Designing a nanobody against excinuclease ABC subunit C

The target, excinuclease ABC subunit C from the Bacteroidota/Chlorobiota group (possibly a single domain): MAHSVYILQSEENGRYCVGRSQNPERRVEHHNSTSTGFTARCRPWRLVFQQEFSTKDEAIQAEKLLKGWKSRKMTRYVVEGTIDLEERIGDT

The starting nanobody and first reference, numbered sequentially along the chain: EVQLVESGGGLVQAGGSLRLFCAASGFSFSDYVMAWLRQAPGKRREWVALINIKGRALYADSVKDRFTISRDNAKNTVSLQMNSLKPEDTAIYFCARGGETRYDLWGQGTQVTVSS

Predicted starting complex, target first:
């Protein structure tokens, strides 16, 4: 069973959205087709990162790490590949 | 001069294969996410695949398992191997460099035409 962490980026302002899904491309479609407020003001969103983890617990840990940094720069490093999420959750 | 130049497009029968190449120059290629996008006549440009600086690839569902993106940092090239081609794959294919917010450098594109 696949458990993926994904990262979307707003083409409007470069902000990131981090989440977990078994179908990240469907989540991109949802973000771009519905919603009001912040998500709508940031459209279009593009999928810029996905990493599959063996267990749900690993994916939760990775999502928490990403969100916990509260840093656009650190998130960009994950997207680019400078930081490997799987390595980072293994350090704990 | 900072540029991307695509090549390898052409006419191919359905079920066939093509390999596209994108040559990069004028920037530190190994530091950038690279991508392929495509645009069919009358349609919006759509994302096809991307590859990060460590070689991790990500694919659109419509091409997954048929297309393979790869990069060669020694030659400053990114390539797209396209197998099991379908008429709906007909499009102009663009190589793009990932910027901070959006793709910030584009090639002129190479035409791929898949006949039925």
């Amino acid at each position: 069973m696949a458990h993926s962490v994904y990262i979307l980026q707003s083409e409007e302002n470069g902000r990131y959205c981090v989440g977990r899904s078994q179908n990240p491309e469907r989540r991109v479609e949802h973000h771009n087709s519905t919603s009001t407020g912040f998500t709508a003001r940031c459209r279009p969103w593009r999928l810029v990162f996905q990493q599959e983890f063996s267990t749900k617990d690993e994916a939760i840990q990775a999502e928490k790490l990403l969100k916990g940094w509260k840093s656009r720069k650190m998130t960009r490093y994950v997207v680019e590949g400078t930081i490997d999420l799987e390595e980072r959750i293994g350090d704990t | 001069e900072v540029q991307l130049v695509e090549s390898g497009g052409g006419l191919v029968q359905a079920g066939g294969s093509l390999r596209l190449f994108c040559a990069a120059s004028g920037f530190s290629f190994s530091d950038y996410v690279m991508a392929w996008l495509r645009q069919a006549p009358g349609k919006r440009r759509e994302w096809v695949a991307l590859i990060n600086i460590k070689g991790r690839a990500l694919y659109a569902d419509s091409v997954k398992d048929r297309f393979t993106i790869s990069r060669d940092n020694a030659k400053n090239t990114v390539s797209l191997q396209m197998n099991s081609l379908k008429p709906e794959d007909t499009a102009i294919y663009f190589c793009a460099r990932g910027g901070e917010t959006r793709y910030d450098l584009w090639g002129q594109g190479t035409q791929v035409t898949v006949s039925s």

All structures and binding effects here are computational predictions, not experimental measurements.

1. What happens on changing arginine 56 to tyrosine, in CDR2, where the arginine rests against the target's Gln51? The design is a poorer predicted binder, and the reference stands. No reliable binding arrangement emerges, perhaps because a rigid ring cannot lie along the target's strand as a flexible chain can.

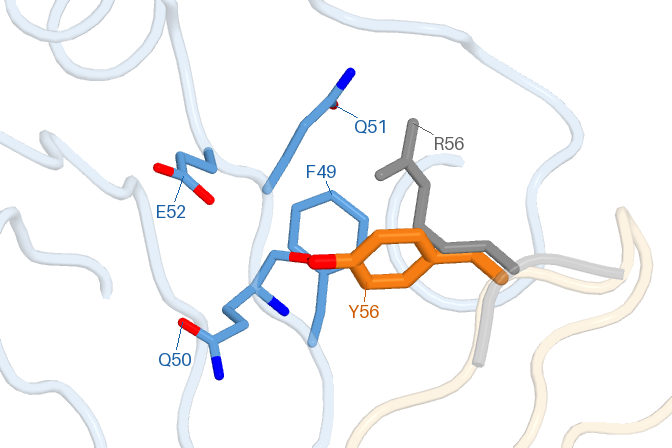
Arginine 56 to tyrosine near the target's Phe49 to Glu52, with the old side chain gray, the new one orange and target residues blue. Only one of the repeated predictions is pictured each time, with dashes for its possible hydrogen bonds; some don't hold up in repeat predictions, and the text doesn't count them.

2. In CDR2, Ile53 touches the target's Glu80 and Gly81, with a backbone hydrogen bond to Glu80, while Leu58 lies against its Leu47, Phe49 and Gln50. How does changing isoleucine 53 to leucine and leucine 58 to valine work out? The pair is predicted to improve binding and enters the reference. Leu53 keeps the Glu80 contacts but leaves Gly81, and Val58 adds the target's Val48. Binder Asn52 gains a hydrogen bond to the target's Val79 backbone, and binder Asp61 loses both a backbone hydrogen bond and a like-charge encounter with target Glu25. CDR2 may sit more snugly, though neither change can be credited alone.

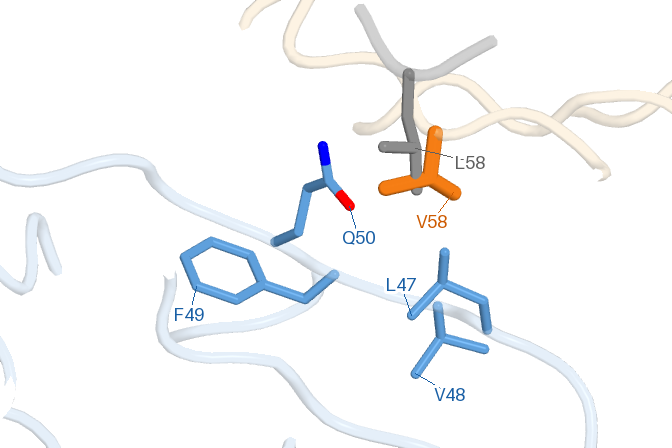
Leucine 58 to valine beside the target's Leu47, Val48, Phe49 and Gln50.

3. Leu53 holds the target's Glu80, Arg56 now meets its Phe49 and Gln51, and Tyr59 grazes its Glu25 and Leu47. What follows from changing leucine 53 to methionine, arginine 56 to glutamine and tyrosine 59 to tryptophan, all in CDR2? Binding is predicted to be greatly impaired, so none is kept. The complex cannot be modelled with confidence, and the responsible change is unclear.

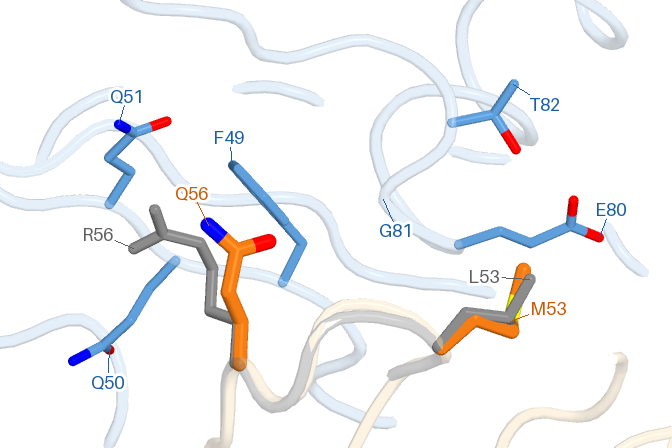
Arginine 56 to glutamine and leucine 53 to methionine, overlaid on the reference pose near the target's Phe49, Gln51 and Glu80.

4. Asn52 hydrogen-bonds to the target's Val79 backbone and touches its Glu80, while Arg56 lies on its Phe49 and Gln51. What about asparagine 52 to leucine with arginine 56 to glutamine? This is a far poorer predicted binder, with no dependable placement, and is set aside. Leucine's side chain cannot make that hydrogen bond, but shortening position 56 could matter as much.

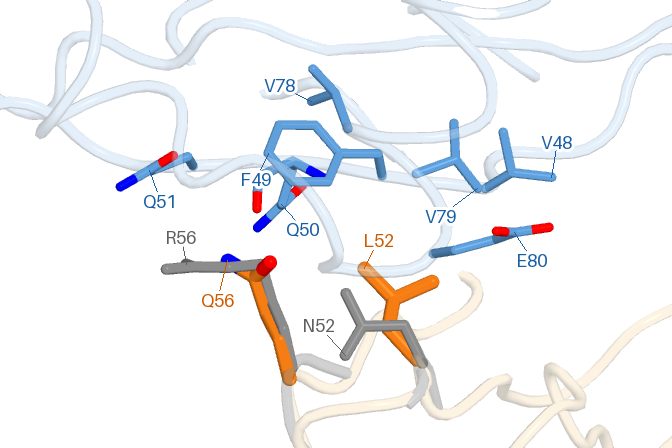
Asparagine 52 to leucine and arginine 56 to glutamine, overlaid on the reference pose near the target's Phe49, Gln51, Val79 and Glu80.

5. Gly98 in CDR3 has no lasting contact with the target. What does changing glycine 98 to leucine do? It gives a better predicted binder, which becomes the reference. Leu98 only brushes the target's Gln9, Arg46 and Val48, and binder Tyr103 loses its hydrogen bond to Arg46. These contacts hardly explain the gain, though leucine may fill a gap or steady the loop.

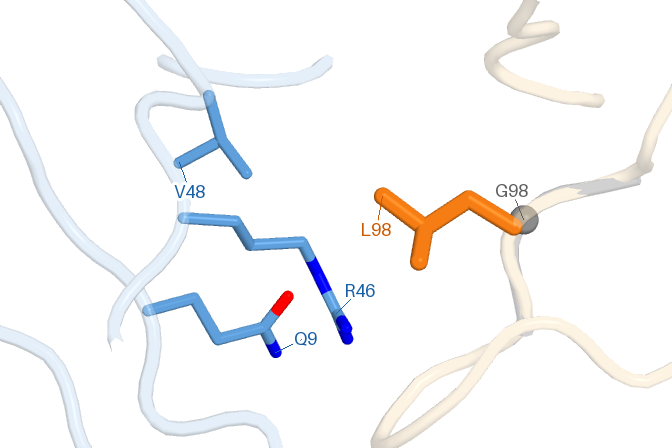
Glycine 98 to leucine near the target's Gln9, Arg46 and Val48.

6. Arg102 in CDR3 just skims the target's Arg46. How does the design fare on changing arginine 102 to proline? The change is predicted to impair binding severely and is dropped. No trustworthy complex forms. With so little direct contact at stake, the likelier cause is that proline restricts the loop's backbone and removes an amide hydrogen.

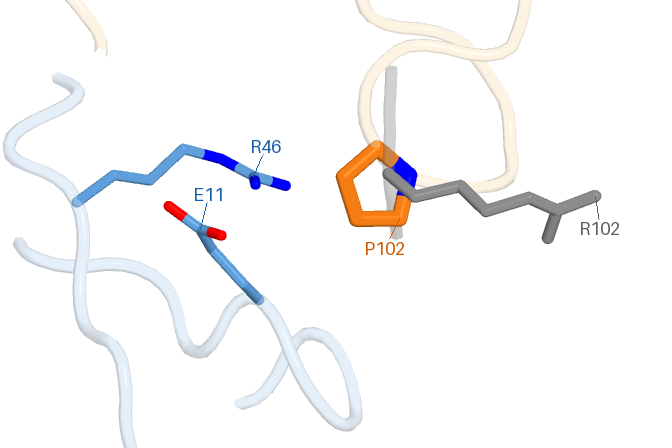
Arginine 102 to proline, overlaid on the reference pose near the target's Glu11 and Arg46.

7. Val58 in CDR2 sits against the target's strand from Leu47 to Gln50. What comes of changing valine 58 to alanine? A much poorer predicted binder results, and valine stays. Ala58 retains only Gln50, and the nanobody shifts, losing the hydrogen bond from its Asn52 despite a new salt bridge from its Arg56 to the target's Asp84. A methyl group seems too small to seat CDR2 on this largely hydrophobic stretch.

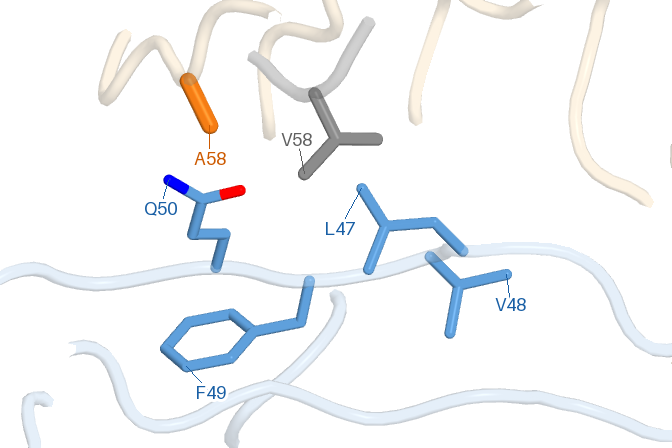
Valine 58 to alanine beside the target's Leu47 to Gln50.

8. Lys54 in CDR2 rests on the target's Gly81. What is the effect of changing lysine 54 to tyrosine? It is predicted to impair binding greatly, so lysine remains. Tyr54 still touches Gly81, leaving the result unexplained by contacts. Lysine's positive charge may suit a loop that lies next to the target's acidic Glu80.

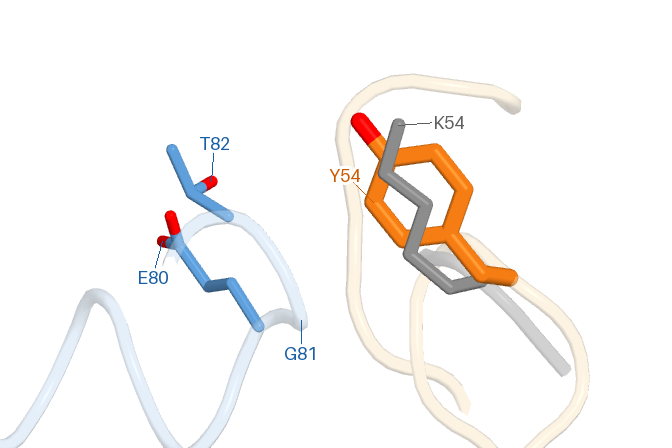
Lysine 54 to tyrosine near the target's Glu80, Gly81 and Thr82.

9. Val33 in CDR1 touches the target's Glu80. In CDR3, Thr101 meets the target's Gly14 and bonds through its backbone to Arg46, which Arg102 grazes. What if a design changes valine 33 to leucine, threonine 101 to isoleucine and arginine 102 to lysine? It is a better predicted binder and takes over as the reference. Leu33 keeps Glu80, Ile101 adds Asn13, and Lys102 lightly touches Glu11 and Arg46. Binder Leu98 settles against Arg46 as Tyr103 draws back. Fuller nonpolar packing may help, but the three contributions cannot be separated.

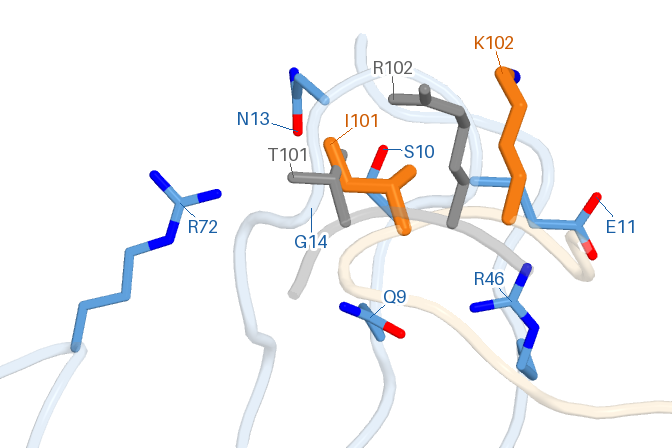
Threonine 101 to isoleucine and arginine 102 to lysine near the target's Glu11, Asn13, Gly14 and Arg46.

10. In CDR2, Leu50 contacts the target's Val48 and Asn52 its Val79 and Glu80, while Tyr103 in CDR3 brushes its Arg46. How do leucine 50 to phenylalanine, asparagine 52 to tyrosine and tyrosine 103 to phenylalanine perform together? They yield a far poorer predicted binder with no credible docking, and are discarded. The two new CDR2 rings may crowd the interface, although neither is tested alone.

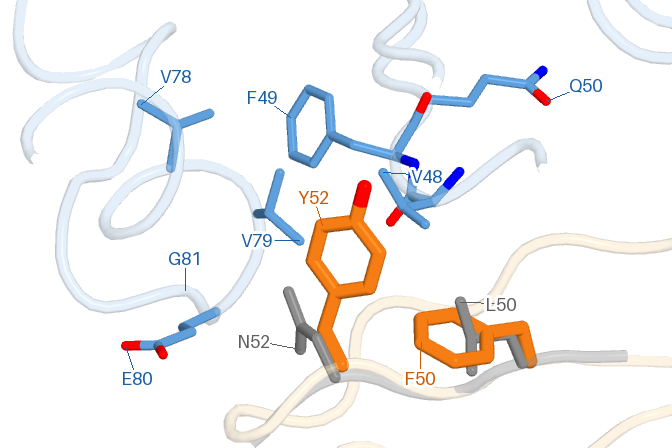
Asparagine 52 to tyrosine and leucine 50 to phenylalanine, overlaid on the reference pose near the target's Val48, Val79 and Glu80.

11. Arg56 and Val58 cover the target's Leu47 to Gln51, and Ile101 touches its Asn13 and Gly14. What results from arginine 56 to glycine, valine 58 to leucine and isoleucine 101 to valine? The combination is predicted to impair binding, and the reference holds. Leu58 and Val101 preserve their predecessors' contacts, but Gly56 makes no steady ones, and binder Asn52 loses its hydrogen bond. The missing arginine is a plausible cause, though the return to Leu58 could contribute.

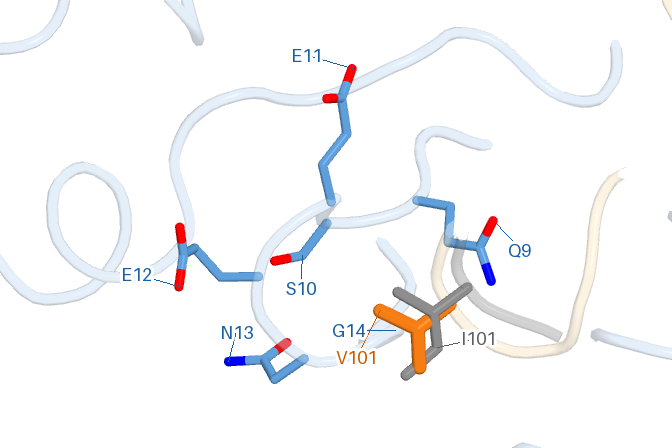
Isoleucine 101 to valine beside the target's Gln9 to Gly14.

12. Val58 lies on the target's Leu47 to Gln50. In CDR3, Glu100 forms a backbone hydrogen bond with the target's Gln9 and a salt bridge with its Arg76, and Ile101 meets its Asn13, Gly14 and Arg46. Where do valine 58 to leucine, glutamate 100 to glutamine and isoleucine 101 to threonine lead? They make a much poorer predicted binder and are not adopted. Leu58 misses Val48, neutral Gln100 forfeits the salt bridge, and Thr101 loses the backbone bond to Arg46 and only skims the target. Binder Lys64 also loses its salt bridge to target Glu25. The losses probably add up.

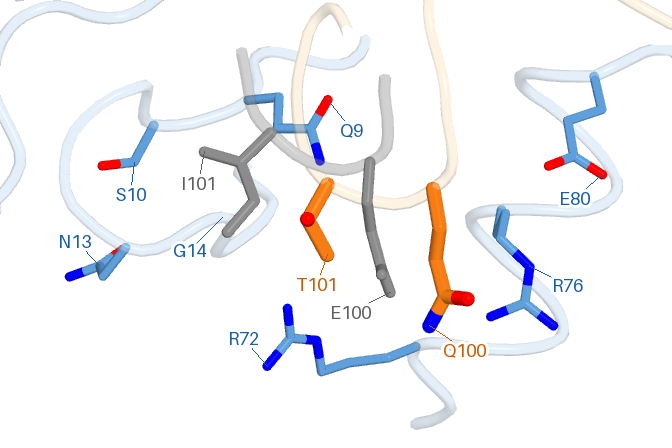
Isoleucine 101 to threonine and glutamate 100 to glutamine near the target's Gln9, Asn13, Gly14 and Arg76.

13. Ile101 rests on the target's Asn13 and Gly14, with a backbone bond to its Arg46. What does changing only isoleucine 101 to tyrosine bring? Predicted binding is about the same, and isoleucine stays. Tyr101 keeps those contacts and extends to Gln9, Glu11 and Glu12, while binder Tyr103 regains its hydrogen bond to Arg46. However, binder Glu100 loses its salt bridge to Arg76, which may offset the gains.

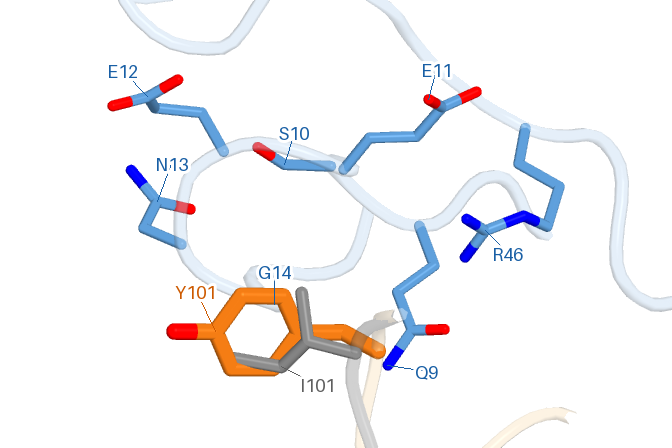
Isoleucine 101 to tyrosine beside the target's Gln9 to Gly14 and Arg46.

14. With Arg56 and Val58 on the target's Leu47 to Gln51 and Ile101 on its Asn13 and Gly14, what happens on changing arginine 56 to asparagine, valine 58 to tyrosine and isoleucine 101 to leucine? Binding is predicted to be heavily impaired, leaving the reference in place. No convincing complex is found. Since position 101 accepts even tyrosine, suspicion falls mainly on the CDR2 changes.

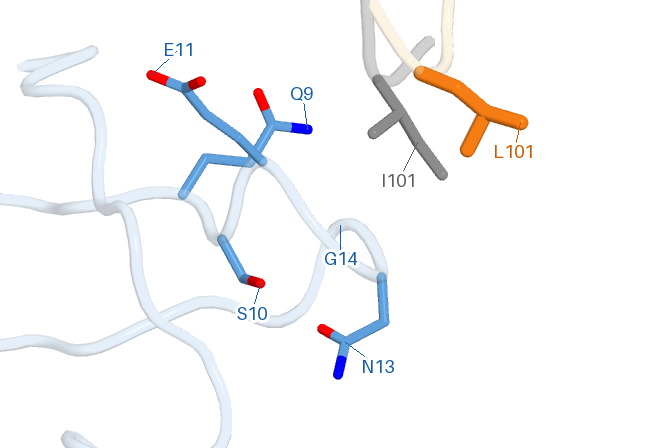
Isoleucine 101 to leucine, overlaid on the reference pose near the target's Gln9, Asn13 and Gly14.

15. Leu33 and Leu53 both touch the target's Glu80, the latter also through a backbone hydrogen bond. How does changing leucine 33 to isoleucine and leucine 53 to isoleucine turn out? The design is a poorer predicted binder, so both leucines remain. The Glu80 contacts survive and Ile33 adds Val79, but binder Leu98 loses its packing against target Arg46. Branching nearer the backbone may subtly alter how the loops sit.

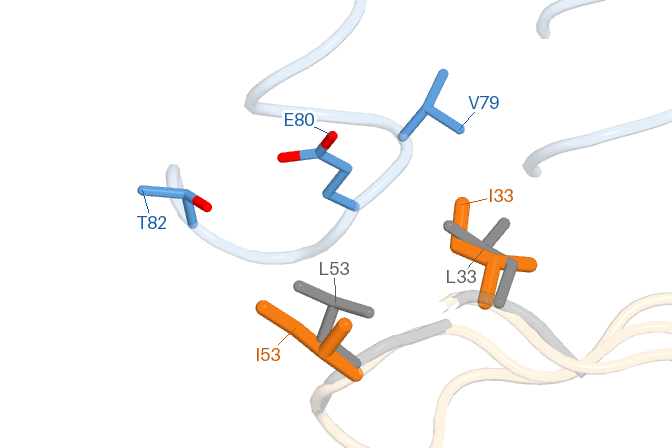
Leucine 53 to isoleucine and leucine 33 to isoleucine near the target's Val79, Glu80 and Thr82.

16. Leu33 leans on the target's Glu80, and Arg56 on its Phe49 and Gln51. What about leucine 33 to isoleucine with arginine 56 to lysine? This pair is predicted to impair binding and is not kept. Lys56 retains arginine's contacts, but Ile33 only grazes Val79 and Glu80, and binder Glu100 trades its salt bridge to target Arg76 for a backbone hydrogen bond. Ile33, shared with design 15, is a suspect, though never isolated.

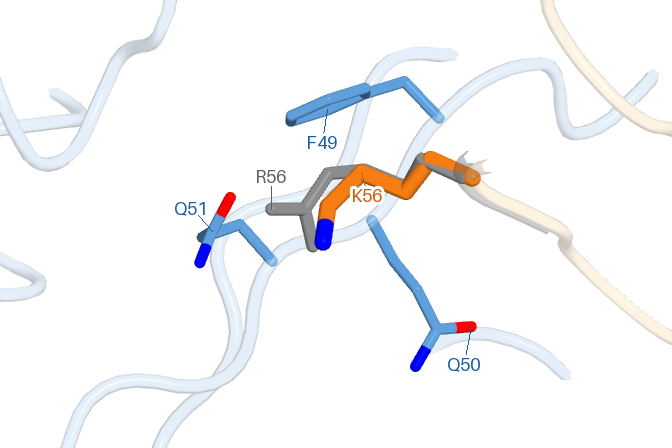
Arginine 56 to lysine beside the target's Phe49, Gln50 and Gln51.

The best overall is design 9, a far better predicted binder than the start, with a confidently modelled interface. It carries Leu33, Leu53, Val58, Leu98, Ile101 and Lys102: EVQLVESGGGLVQAGGSLRLFCAASGFSFSDYLMAWLRQAPGKRREWVALINLKGRAVYADSVKDRFTISRDNAKNTVSLQMNSLKPEDTAIYFCARLGEIKYDLWGQGTQVTVSS

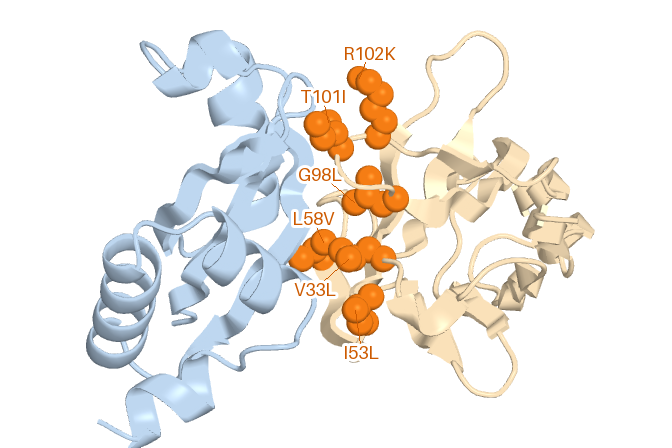
The final complex, with the target pale blue, the binder pale orange and side chains that differ from the start as orange spheres.

Against the target's Leu47 to Gln51 strand, the predictions favor modest hydrophobic side chains in the binder's Trp47-supported CDR2, namely Leu50 and Val58, alongside the long Arg56. At the target's Val79 to Gly81, they favor Leu33, a small hydrogen-bonding Asn52, Leu53 with its backbone bond, and Lys54. In CDR3, they favor Leu98 against target Arg46, acidic Glu100 opposite Arg76, and isoleucine or tyrosine at 101 over Asn13 and Gly14. Framework Lys64 supplies a charge partner for target Glu25.

Single changes argue against tyrosine at 54 or 56, alanine at 58 and proline at 102. Combined changes suggest, less firmly, avoiding isoleucine at 33, rings at 50, 52 or 58, other replacements for Arg56 or Asn52, and loss of the charge at 100.